Designing an antibody against elongation factor 1-beta

The target is elongation factor 1-beta, a nucleotide exchange factor in protein synthesis; the sequence here may be just one domain. The site centers on a helix with both charged and nonpolar side chains, flanked by loops and a strand.

Target sequence: MGMVAMTYKLNPNSEVEDINAESIAEAVKSLASDSYDIQAVDVKPLAFGLKFVQVHVVMSDKEGGLSDAFEEKMSLIHGVGEIEVLSMGLL

Starting antibody variable domains: VH: EVQLVESGGGLVQPKGSLKLSCAASGFILRHFNMNWVRQAPGKGLEWVARILMKYKGYVTYYADSVKDRFTISRDDSQSMLYLQMNNLKTEDTAMYYCVRMSDGYWGQGTSVTVSS VL: DIQMTQSPASLSASVGETVTITCRASGNIDNALAWFQQKQGKSPQLLVYNANNLADGVPSRFSGSGSGTQYSLKINSLQPEDFGSYYCQHFYKYPYTFGGGTKLEIK

In silico complex, binder last:
């Protein structure tokens, strides 16, 4: 069975005022499930006092679209803008 | 401000073709997956197709009802999403919506009528 | 494919009442579920995402709940502007199917 390790960078949404990166990080942690093994969620400095959230998650690659669903869940969180894939690795 | 504006709908005969367009503005299209959703008159919503963003390889997915007849595509440099519809059937009559599922943005729709 | 069974298909209620609409998935969708409101002649609007989070600008009288295969949308203290149709959609795996819809009429 194939497993994929994904590392994401969640950029702040430029159209949202007063983004709380720590609240975003907590919302991401709540996405953990049997499908998504969240390894780490870190808040990191970006620029000009802004922060971003970095997410490490492991999921199965056999169900097709599990990474797509996880990315959609994160993209819907208040304050999350562009989601970048920093790395992807088969395990 | 995010905007999605569909166009290209109209009246077409069965077995005909149409190409729908969706002009995206207010965001960088290449960073987002995009979808088409349709709604037949007086009916519910039906997911039609999805095309993934550039770094996901532009992979496409289709509902069984349109597979092999419809082709979703995009031109990120022009901020355009497309739906090529071939071999149209009366069952394809619907309002077609361009959708960015992240943040839940829908266009106003473009109407397609397939009738002899 | 995961099928979404939405109930009821139609509902009449008075202003000030509380109503609940349900969606049942034919398989686990892991809270990858959204609720939409569609007013007549308009595009759908996102109400709830990830099963239980309100979208921006949505009044707090709306709430979503559920897990696994069973999900609900609750509308407390109905207002005249809540008239319209409601749809659930999952986005767990392809295809991203919708429920059949619920038409809410205010009496």
């Amino acid at each position: 069975m194939g497993m994929v390790a994904m590392t994401y960078k969640l950029n702040p949404n430029s159209e949202v005022e007063d983004i709380n990166a720590e609240s975003i990080a907590e919302a991401v942690k709540s996405l953990a499930s049997d499908s998504y093994d969240i390894q780490a969620v870190d808040v990191k400095p970006l620029a000009f006092g802004l922060k971003f959230v970095q997410v490490h998650v492991v999921m199965s690659d056999k169900e097709g679209g599990l990474s797509d669903a996880f990315e959609e869940k994160m993209s819907l969180i208040h304050g999350v803008g562009e989601i970048e894939v920093l790395s992807m690795g088969l395990l | 401000e995010v905007q999605l504006v569909e166009s290209g709908g109209g009246l077409v005969q069965p077995k005909g073709s149409l190409k729908l367009s969706c002009a995206a503005s207010g965001f960088i299209l290449r960073h987002f997956n995009m979808n088409w959703v349709r709604q037949a008159p007086g009916k519910g919503l039906e997911w039609v197709a999805r095309i993934l963003m550039k770094y996901k390889g532009y992979v496409t997915y289709y509902a069984d009802s349109v597979k092999d007849r419809f082709t979703i595509s995009r031109d990120d440099s022009q901020s355009m999403l497309y739906l090529q519809m071939n071999n149209l059937k009366t069952e394809d009559t619907a309002m077609y919506y361009c959708v960015r599922m992240s943040d839940g943005y829908w266009g106003q729709g473009t109407s397609v009528t397939v009738s002899s | 494919d995961i099928q979404m069974t939405q109930s009821p298909a139609s509902l009449s209620a008075s202003v000030g009442e509380t109503v609940t609409i349900t969606c049942r998935a034919s398989g686990n969708i892991d809270n990858a579920l959204a609720w939409f409101q569609q007013k007549q002649g308009k595009s759908p609007q996102l109400l709830v995402y990830n099963a239980n989070n309100l979208a921006d600008g949505v009044p707090s009288r709306f709430s979503g709940s559920g897990s696994g295969t069973q999900y609900s949308l609750k509308i407390n203290s109905l207002q005249p502007e809540d008239f319209g149709s409601y749809y659930c959609q999952h986005f767990y795996k392809y295809p991203y199917t919708f429920g059949g819809g619920t038409k809410l009429e205010i009496k």

All structures and binding effects here are computed, not measured in a laboratory. Antibody residues are labelled heavy or light and numbered sequentially along each chain; unlabelled residues belong to the target. Each trial mutates the incumbent, the best design so far, and is compared with it.

Q: Say what heavy arginine 50 to glutamate, heavy serine 102 to threonine and light tyrosine 49 to alanine do to the predicted interaction.

A: They loosen it greatly, leaving no reliable pose. In the incumbent, heavy Arg50 forms a salt bridge with Glu72, heavy Ser102 hydrogen-bonds to Glu72 through its backbone, and light Tyr49 lies against Leu76 and Ile77. Putting an acid opposite Glu72 and removing the ring could both hurt.

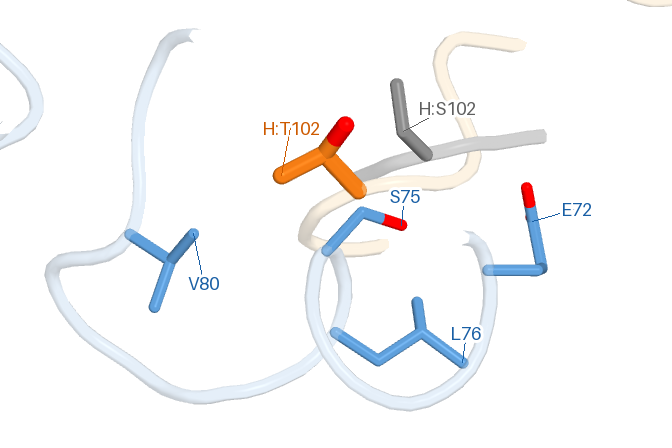
Heavy serine 102 to threonine near Glu72, Ser75 and Leu76, with the old side chain gray, the new orange and target residues blue. Dashes in these pictures mark polar contacts in a single prediction; only those that persist from model to model count as bonds in the text.

Q: Might light aspartate 30 to tyrosine be expected to make binding poorer?

A: Yes, much poorer binding is expected. Light Asp30, in CDR-L1, hydrogen-bonds to Ser33 and holds Lys73 by a salt bridge and a backbone hydrogen bond. The variant cannot be placed with confidence, suggesting that a bulky neutral ring cannot replace this small acid.

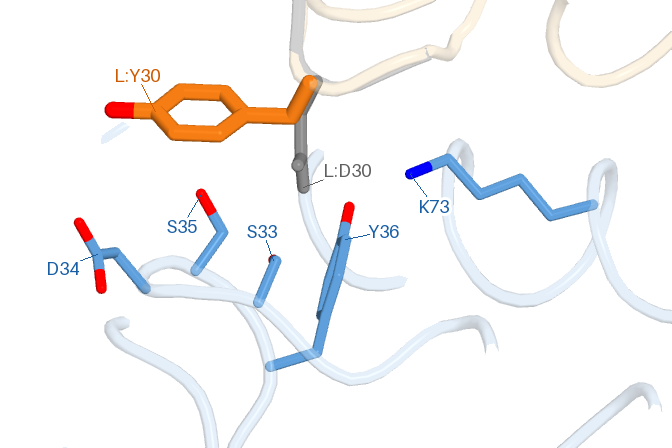
Light aspartate 30 to tyrosine, overlaid on the earlier pose, near Ser33 and Lys73.

Q: Is predicted binding gained or reduced with heavy arginine 50 to histidine, light tyrosine 49 to methionine, light asparagine 50 to isoleucine and light tyrosine 92 to serine?

A: Sharply reduced, with no dependable pose. Light Asn50 hydrogen-bonds to the Lys73 backbone, which an isoleucine side chain cannot do, and histidine is a short, mostly neutral substitute in the Glu72 salt bridge. The rings against Leu76 and Leu66 also go, so blame cannot be assigned.

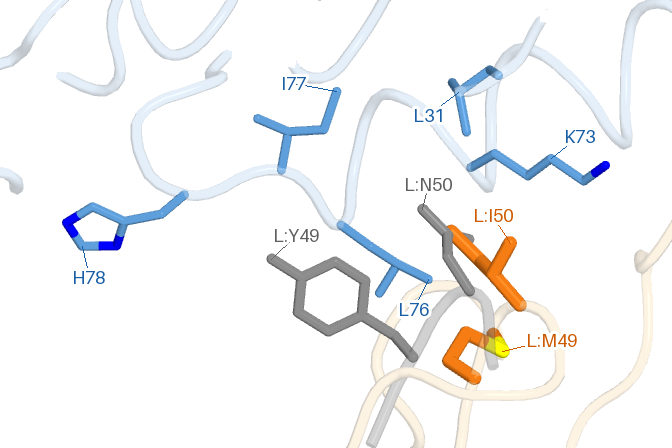
Light asparagine 50 to isoleucine and tyrosine 49 to methionine near Lys73, Leu76 and Ile77.

Q: What would you expect heavy tyrosine 55 to leucine, heavy aspartate 103 to histidine and light tyrosine 92 to asparagine to do to binding strength?

A: They are predicted to strengthen it, and all are carried forward. Heavy Asp103, in CDR-H3, only grazes the target, whereas histidine hydrogen-bonds to the backbones of Ser75 and Val80 and rests on Leu76. Heavy Ser102 also gains a bond to the Ser75 backbone. This plausibly outweighs what the tyrosines give up: heavy-chain packing on Val85, and light-chain contacts with Ser35 and Leu66. No mutation is tested alone, however.

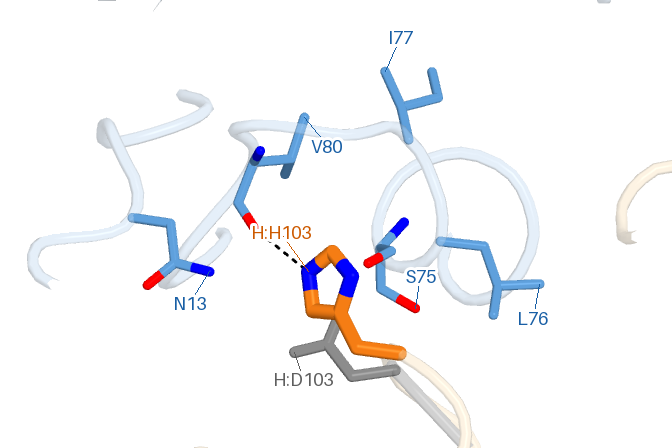
Heavy aspartate 103 to histidine near Ser75, Leu76 and Val80.

Q: Say what heavy glycine 26 to histidine, heavy histidine 31 to asparagine, heavy leucine 52 to histidine and light asparagine 92 to methionine do to the modelled interaction.

A: They tighten it, and this variant becomes the incumbent. Heavy Leu52, in CDR-H2, merely brushes Asp68, while histidine hydrogen-bonds to it, a plausible benefit of matching a polar group to an acid. Heavy residue 31 still leans on Glu82, and heavy His26 and light Met92 make only glancing contact. The credit belongs to the set.

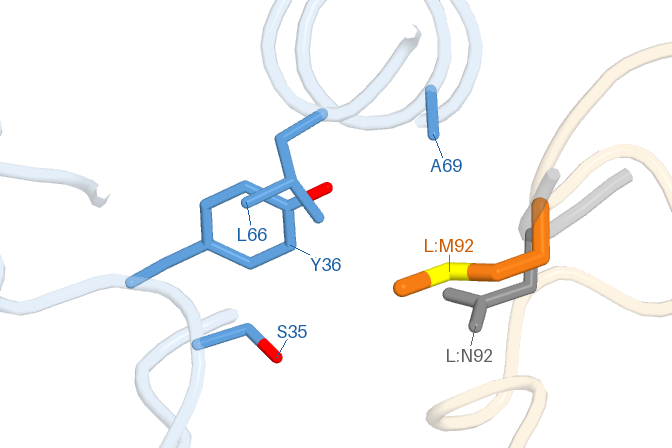
Light asparagine 92 to methionine near Ser35, Tyr36, Leu66 and Ala69.

Q: Might a variant with light aspartate 30 to lysine, light asparagine 50 to proline and light tyrosine 94 to histidine be expected to bind more poorly?

A: Yes, far more poorly, and its predicted pose is uncertain. Lysine would face Lys73 with a like charge, proline lacks the amide that bonds to the Lys73 backbone, and histidine may not reach Asp68 as light Tyr94 does. Any of these could contribute.

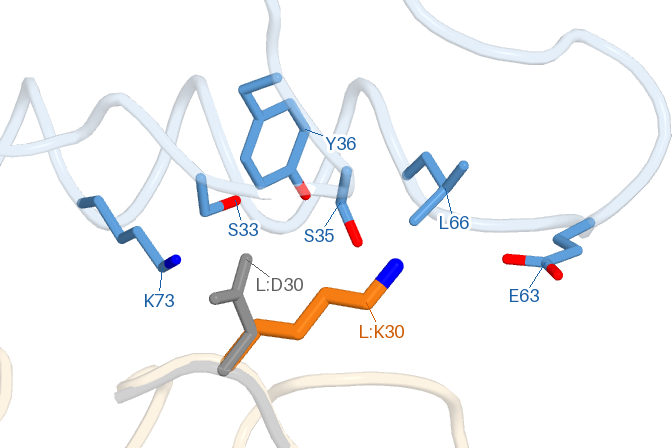
Light aspartate 30 to lysine, overlaid on the earlier pose, near Ser33 and Lys73.

Q: Is computed binding gained or reduced with heavy asparagine 31 to histidine, heavy histidine 103 to aspartate and light phenylalanine 91 to histidine?

A: Greatly reduced, and no trustworthy pose emerges. The heavy mutations restore starting residues, removing the histidine that bonds to Ser75 and Val80. The light mutation alters a ring that sits against Glu72, Lys73 and Leu76. This trial cannot separate their effects.

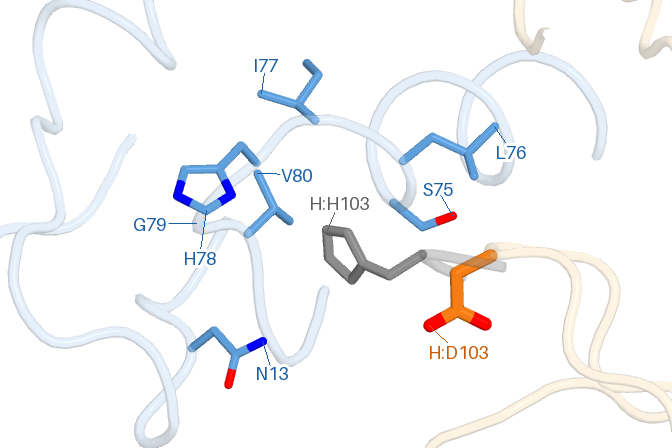
Heavy histidine 103 to aspartate near Ser75, Leu76 and Val80.

Q: What would you expect light phenylalanine 91 to histidine alone to do to binding strength?

A: It is predicted to weaken it severely, again without a reliable pose. This CDR-L3 position probably needs a large nonpolar ring to cover Leu76 and the carbon stems of Glu72 and Lys73. Since this mutation suffices for a large loss, the previous trial says little about its heavy mutations.

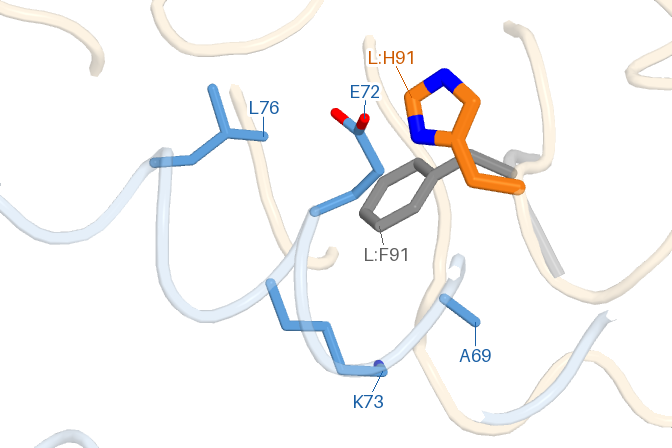
Light phenylalanine 91 to histidine near Glu72, Lys73 and Leu76.

Q: Say what heavy phenylalanine 27 to aspartate does to the predicted interaction.

A: It tightens the interaction and is carried forward. The phenylalanine only skims Glu15 and the aspartate makes no lasting contact, so the effect seems indirect, perhaps a resettling of CDR-H1. Heavy Ile28 now meets Glu15, heavy Phe32 meets Gly81 and heavy Leu55 meets Glu82. In exchange, heavy Lys56 loses its salt bridge to Asp68, and heavy His103 lets go of Ser75 and Leu76.

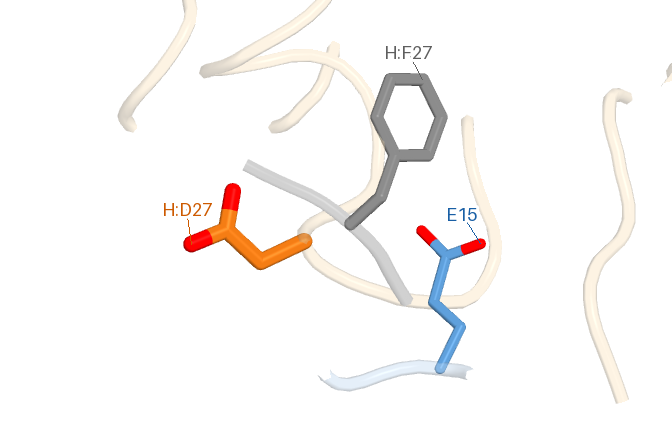
Heavy phenylalanine 27 to aspartate near Glu15.

Q: Might heavy phenylalanine 32 to tyrosine, heavy serine 102 to glycine and light aspartate 30 to serine be expected to make binding poorer?

A: Yes, much poorer binding is expected, and the pose is unresolved. Tyrosine adds a hydroxyl to the ring on Gly81, glycine removes the side chain lying against Ser75, and serine cannot form the Lys73 salt bridge. The last fits the earlier loss at light Asp30, though it is not isolated.

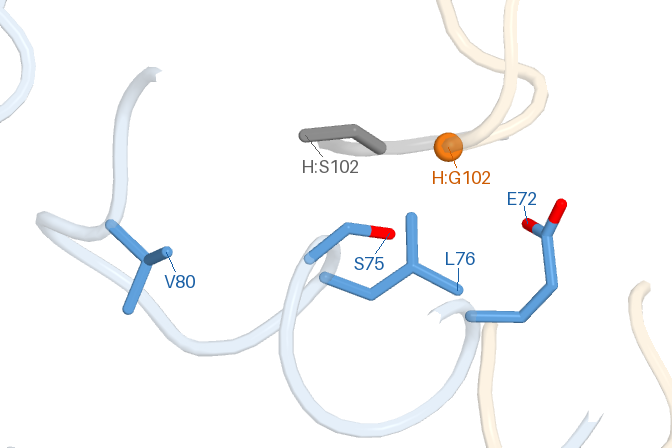
Heavy serine 102 to glycine near Glu72, Ser75 and Leu76.

Q: Is predicted binding gained or reduced with heavy arginine 100 to proline, light asparagine 28 to serine, light aspartate 30 to glutamate and light aspartate 56 to proline?

A: Greatly reduced. The prolines give up the heavy Arg100 salt bridge to Glu15 and the light Asp56 contact with His78. Light Glu30 hydrogen-bonds to Ser33 and Ser35 but loses the Lys73 salt bridge, so length may matter as well as charge. Light residue 28 has no stable contact either way. Heavy CDR-H1 also loses its packing, and a new salt bridge from light Lys93 to Glu63 does not compensate.

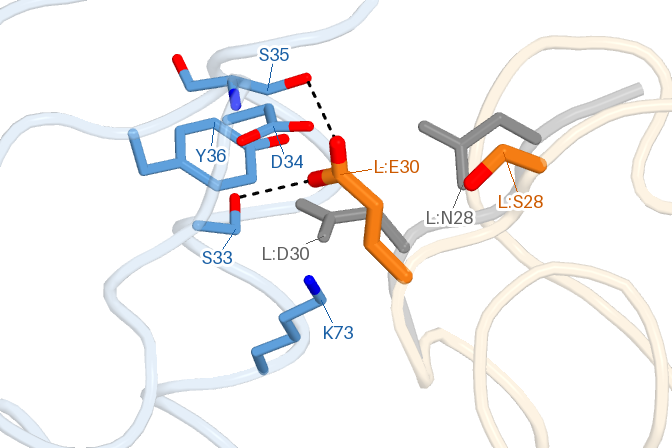
Light aspartate 30 to glutamate and asparagine 28 to serine near Ser33, Ser35 and Lys73.

Q: What would you expect heavy asparagine 31 to aspartate, heavy serine 102 to aspartate and light phenylalanine 91 to isoleucine to do to binding strength?

A: They are predicted to weaken it greatly, with no credible pose. The new acids would lie near Glu82 and Glu72, inviting repulsion. Isoleucine is nonpolar but lacks the flat ring that covers the helix. Any of these might be responsible.

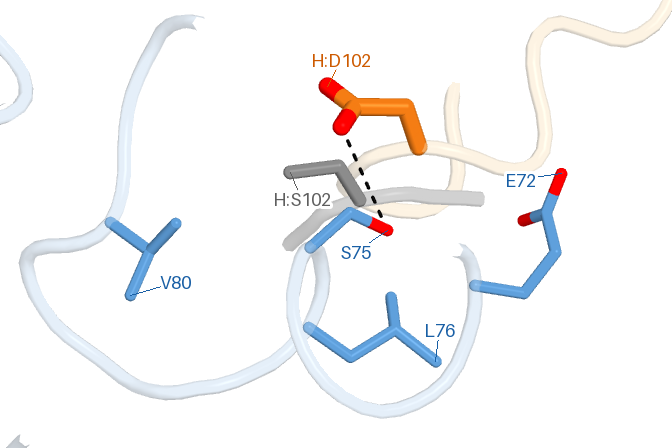
Heavy serine 102 to aspartate near Glu72, Ser75 and Leu76.

Q: Say what heavy asparagine 31 to leucine, heavy histidine 52 to asparagine and light phenylalanine 91 to aspartate do to the modelled interaction.

A: They loosen it drastically. Light Asp91 puts a negative charge beside Glu72 and no longer covers Lys73 or Leu76, a likely part of the cost. Heavy Asn52 loses the Asp68 hydrogen bond, while heavy Leu31 keeps the Glu82 contact. A new bond from heavy Asn33 to Glu72 and a restored heavy Lys56 bridge to Asp68 are not enough.

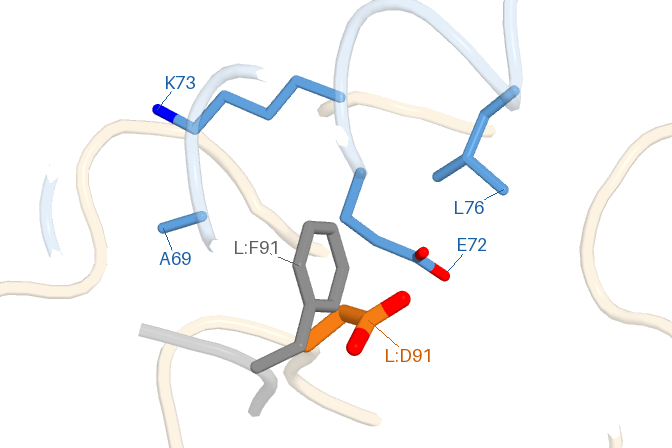
Light phenylalanine 91 to aspartate near Glu72, Lys73 and Leu76.

Q: Might heavy isoleucine 28 to leucine be expected to make binding poorer?

A: Yes, poorer binding is expected. Leucine loses the contact with Glu15, suggesting that side-chain branching matters here. Heavy Phe32 also leaves Gly81, heavy His103 loses a bond to the Gly79 backbone and light Asp56 leaves His78, although heavy Lys56 regains its bridge to Asp68.

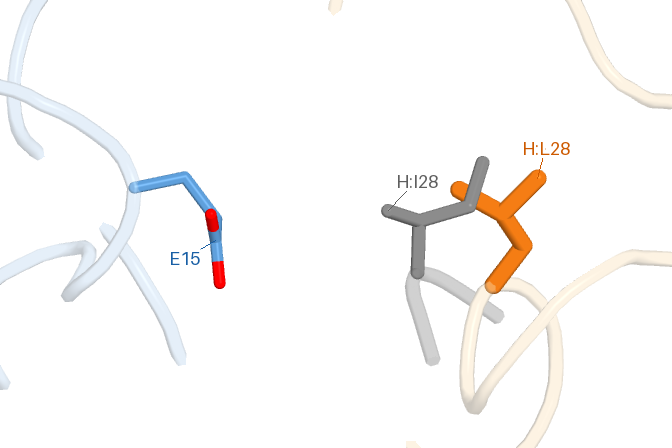
Heavy isoleucine 28 to leucine near Glu15.

Q: Is predicted binding gained or reduced with heavy asparagine 31 to aspartate, heavy tyrosine 105 to isoleucine, light asparagine 28 to histidine and light asparagine 50 to serine?

A: Much reduced, with no reliable placement. Aspartate would again face Glu82, and serine may be too short to bond to the Lys73 backbone. Heavy Tyr105 and light Asn28 have little or no target contact, so contacts say little about those mutations.

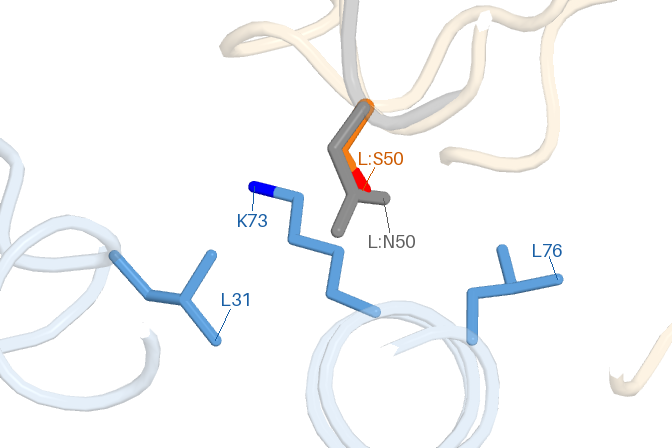
Light asparagine 50 to serine near Leu31, Lys73 and Leu76.

Q: What would you expect heavy asparagine 33 to aspartate, light phenylalanine 91 to serine and light tyrosine 94 to leucine to do to binding strength?

A: They are predicted to weaken it greatly, leaving the pose in doubt. Heavy Asn33 just brushes Glu72, where an acid may be repelled. Serine removes the ring against the helix, and leucine lacks the hydroxyl for bonding to Asp68. Their shares are unknown.

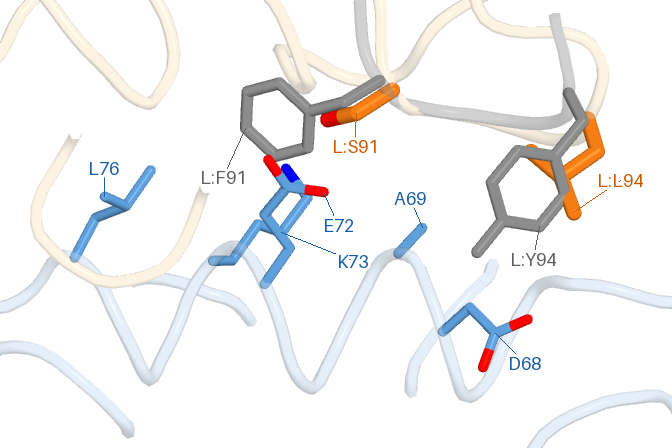
Light phenylalanine 91 to serine and tyrosine 94 to leucine near Asp68, Glu72, Lys73 and Leu76.

The best design overall is the incumbent established by heavy phenylalanine 27 to aspartate. It differs from the start at heavy His26, Asp27, Asn31, His52, Leu55 and His103 and light Met92. It is predicted to bind far better than the start, with a confidently modelled interface.

Final sequences: VH: EVQLVESGGGLVQPKGSLKLSCAASHDILRNFNMNWVRQAPGKGLEWVARIHMKLKGYVTYYADSVKDRFTISRDDSQSMLYLQMNNLKTEDTAMYYCVRMSHGYWGQGTSVTVSS VL: DIQMTQSPASLSASVGETVTITCRASGNIDNALAWFQQKQGKSPQLLVYNANNLADGVPSRFSGSGSGTQYSLKINSLQPEDFGSYYCQHFMKYPYTFGGGTKLEIK

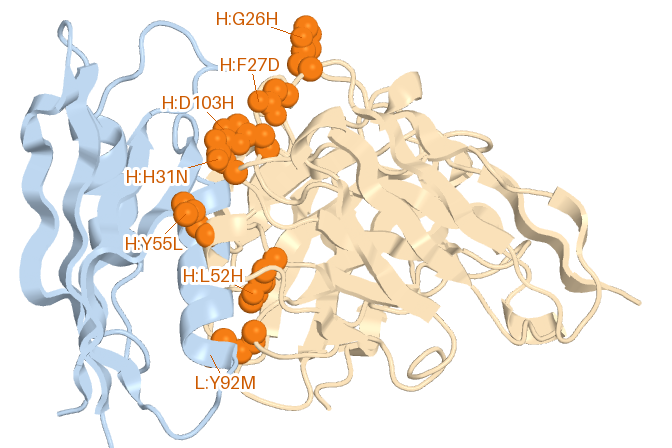
The final complex, with the target pale blue, the antibody pale orange and side chains that differ from the start as orange spheres.

The predictions favor a nonpolar ring at light 91 against Glu72, Lys73 and Leu76, and a short acid at light 30 for Lys73 and Ser33. Single mutations support both, as they do isoleucine over leucine at heavy 28 and aspartate over phenylalanine at heavy 27.

With less direct evidence, they favor basic or hydrogen-bonding partners for the target's acids: heavy Arg50 for Glu72, heavy Lys56 for Glu71, heavy Arg100 for Glu15, and heavy His52 and light Tyr94 for Asp68. Heavy Ser102, heavy His103 and light Asn50 supply polar groups for the target's backbone, while light Tyr49 covers Leu76 and Ile77. They disfavor new acids facing Glu72 or Glu82, a positive charge facing Lys73, and even conservative-looking swaps at light 91 or heavy 28.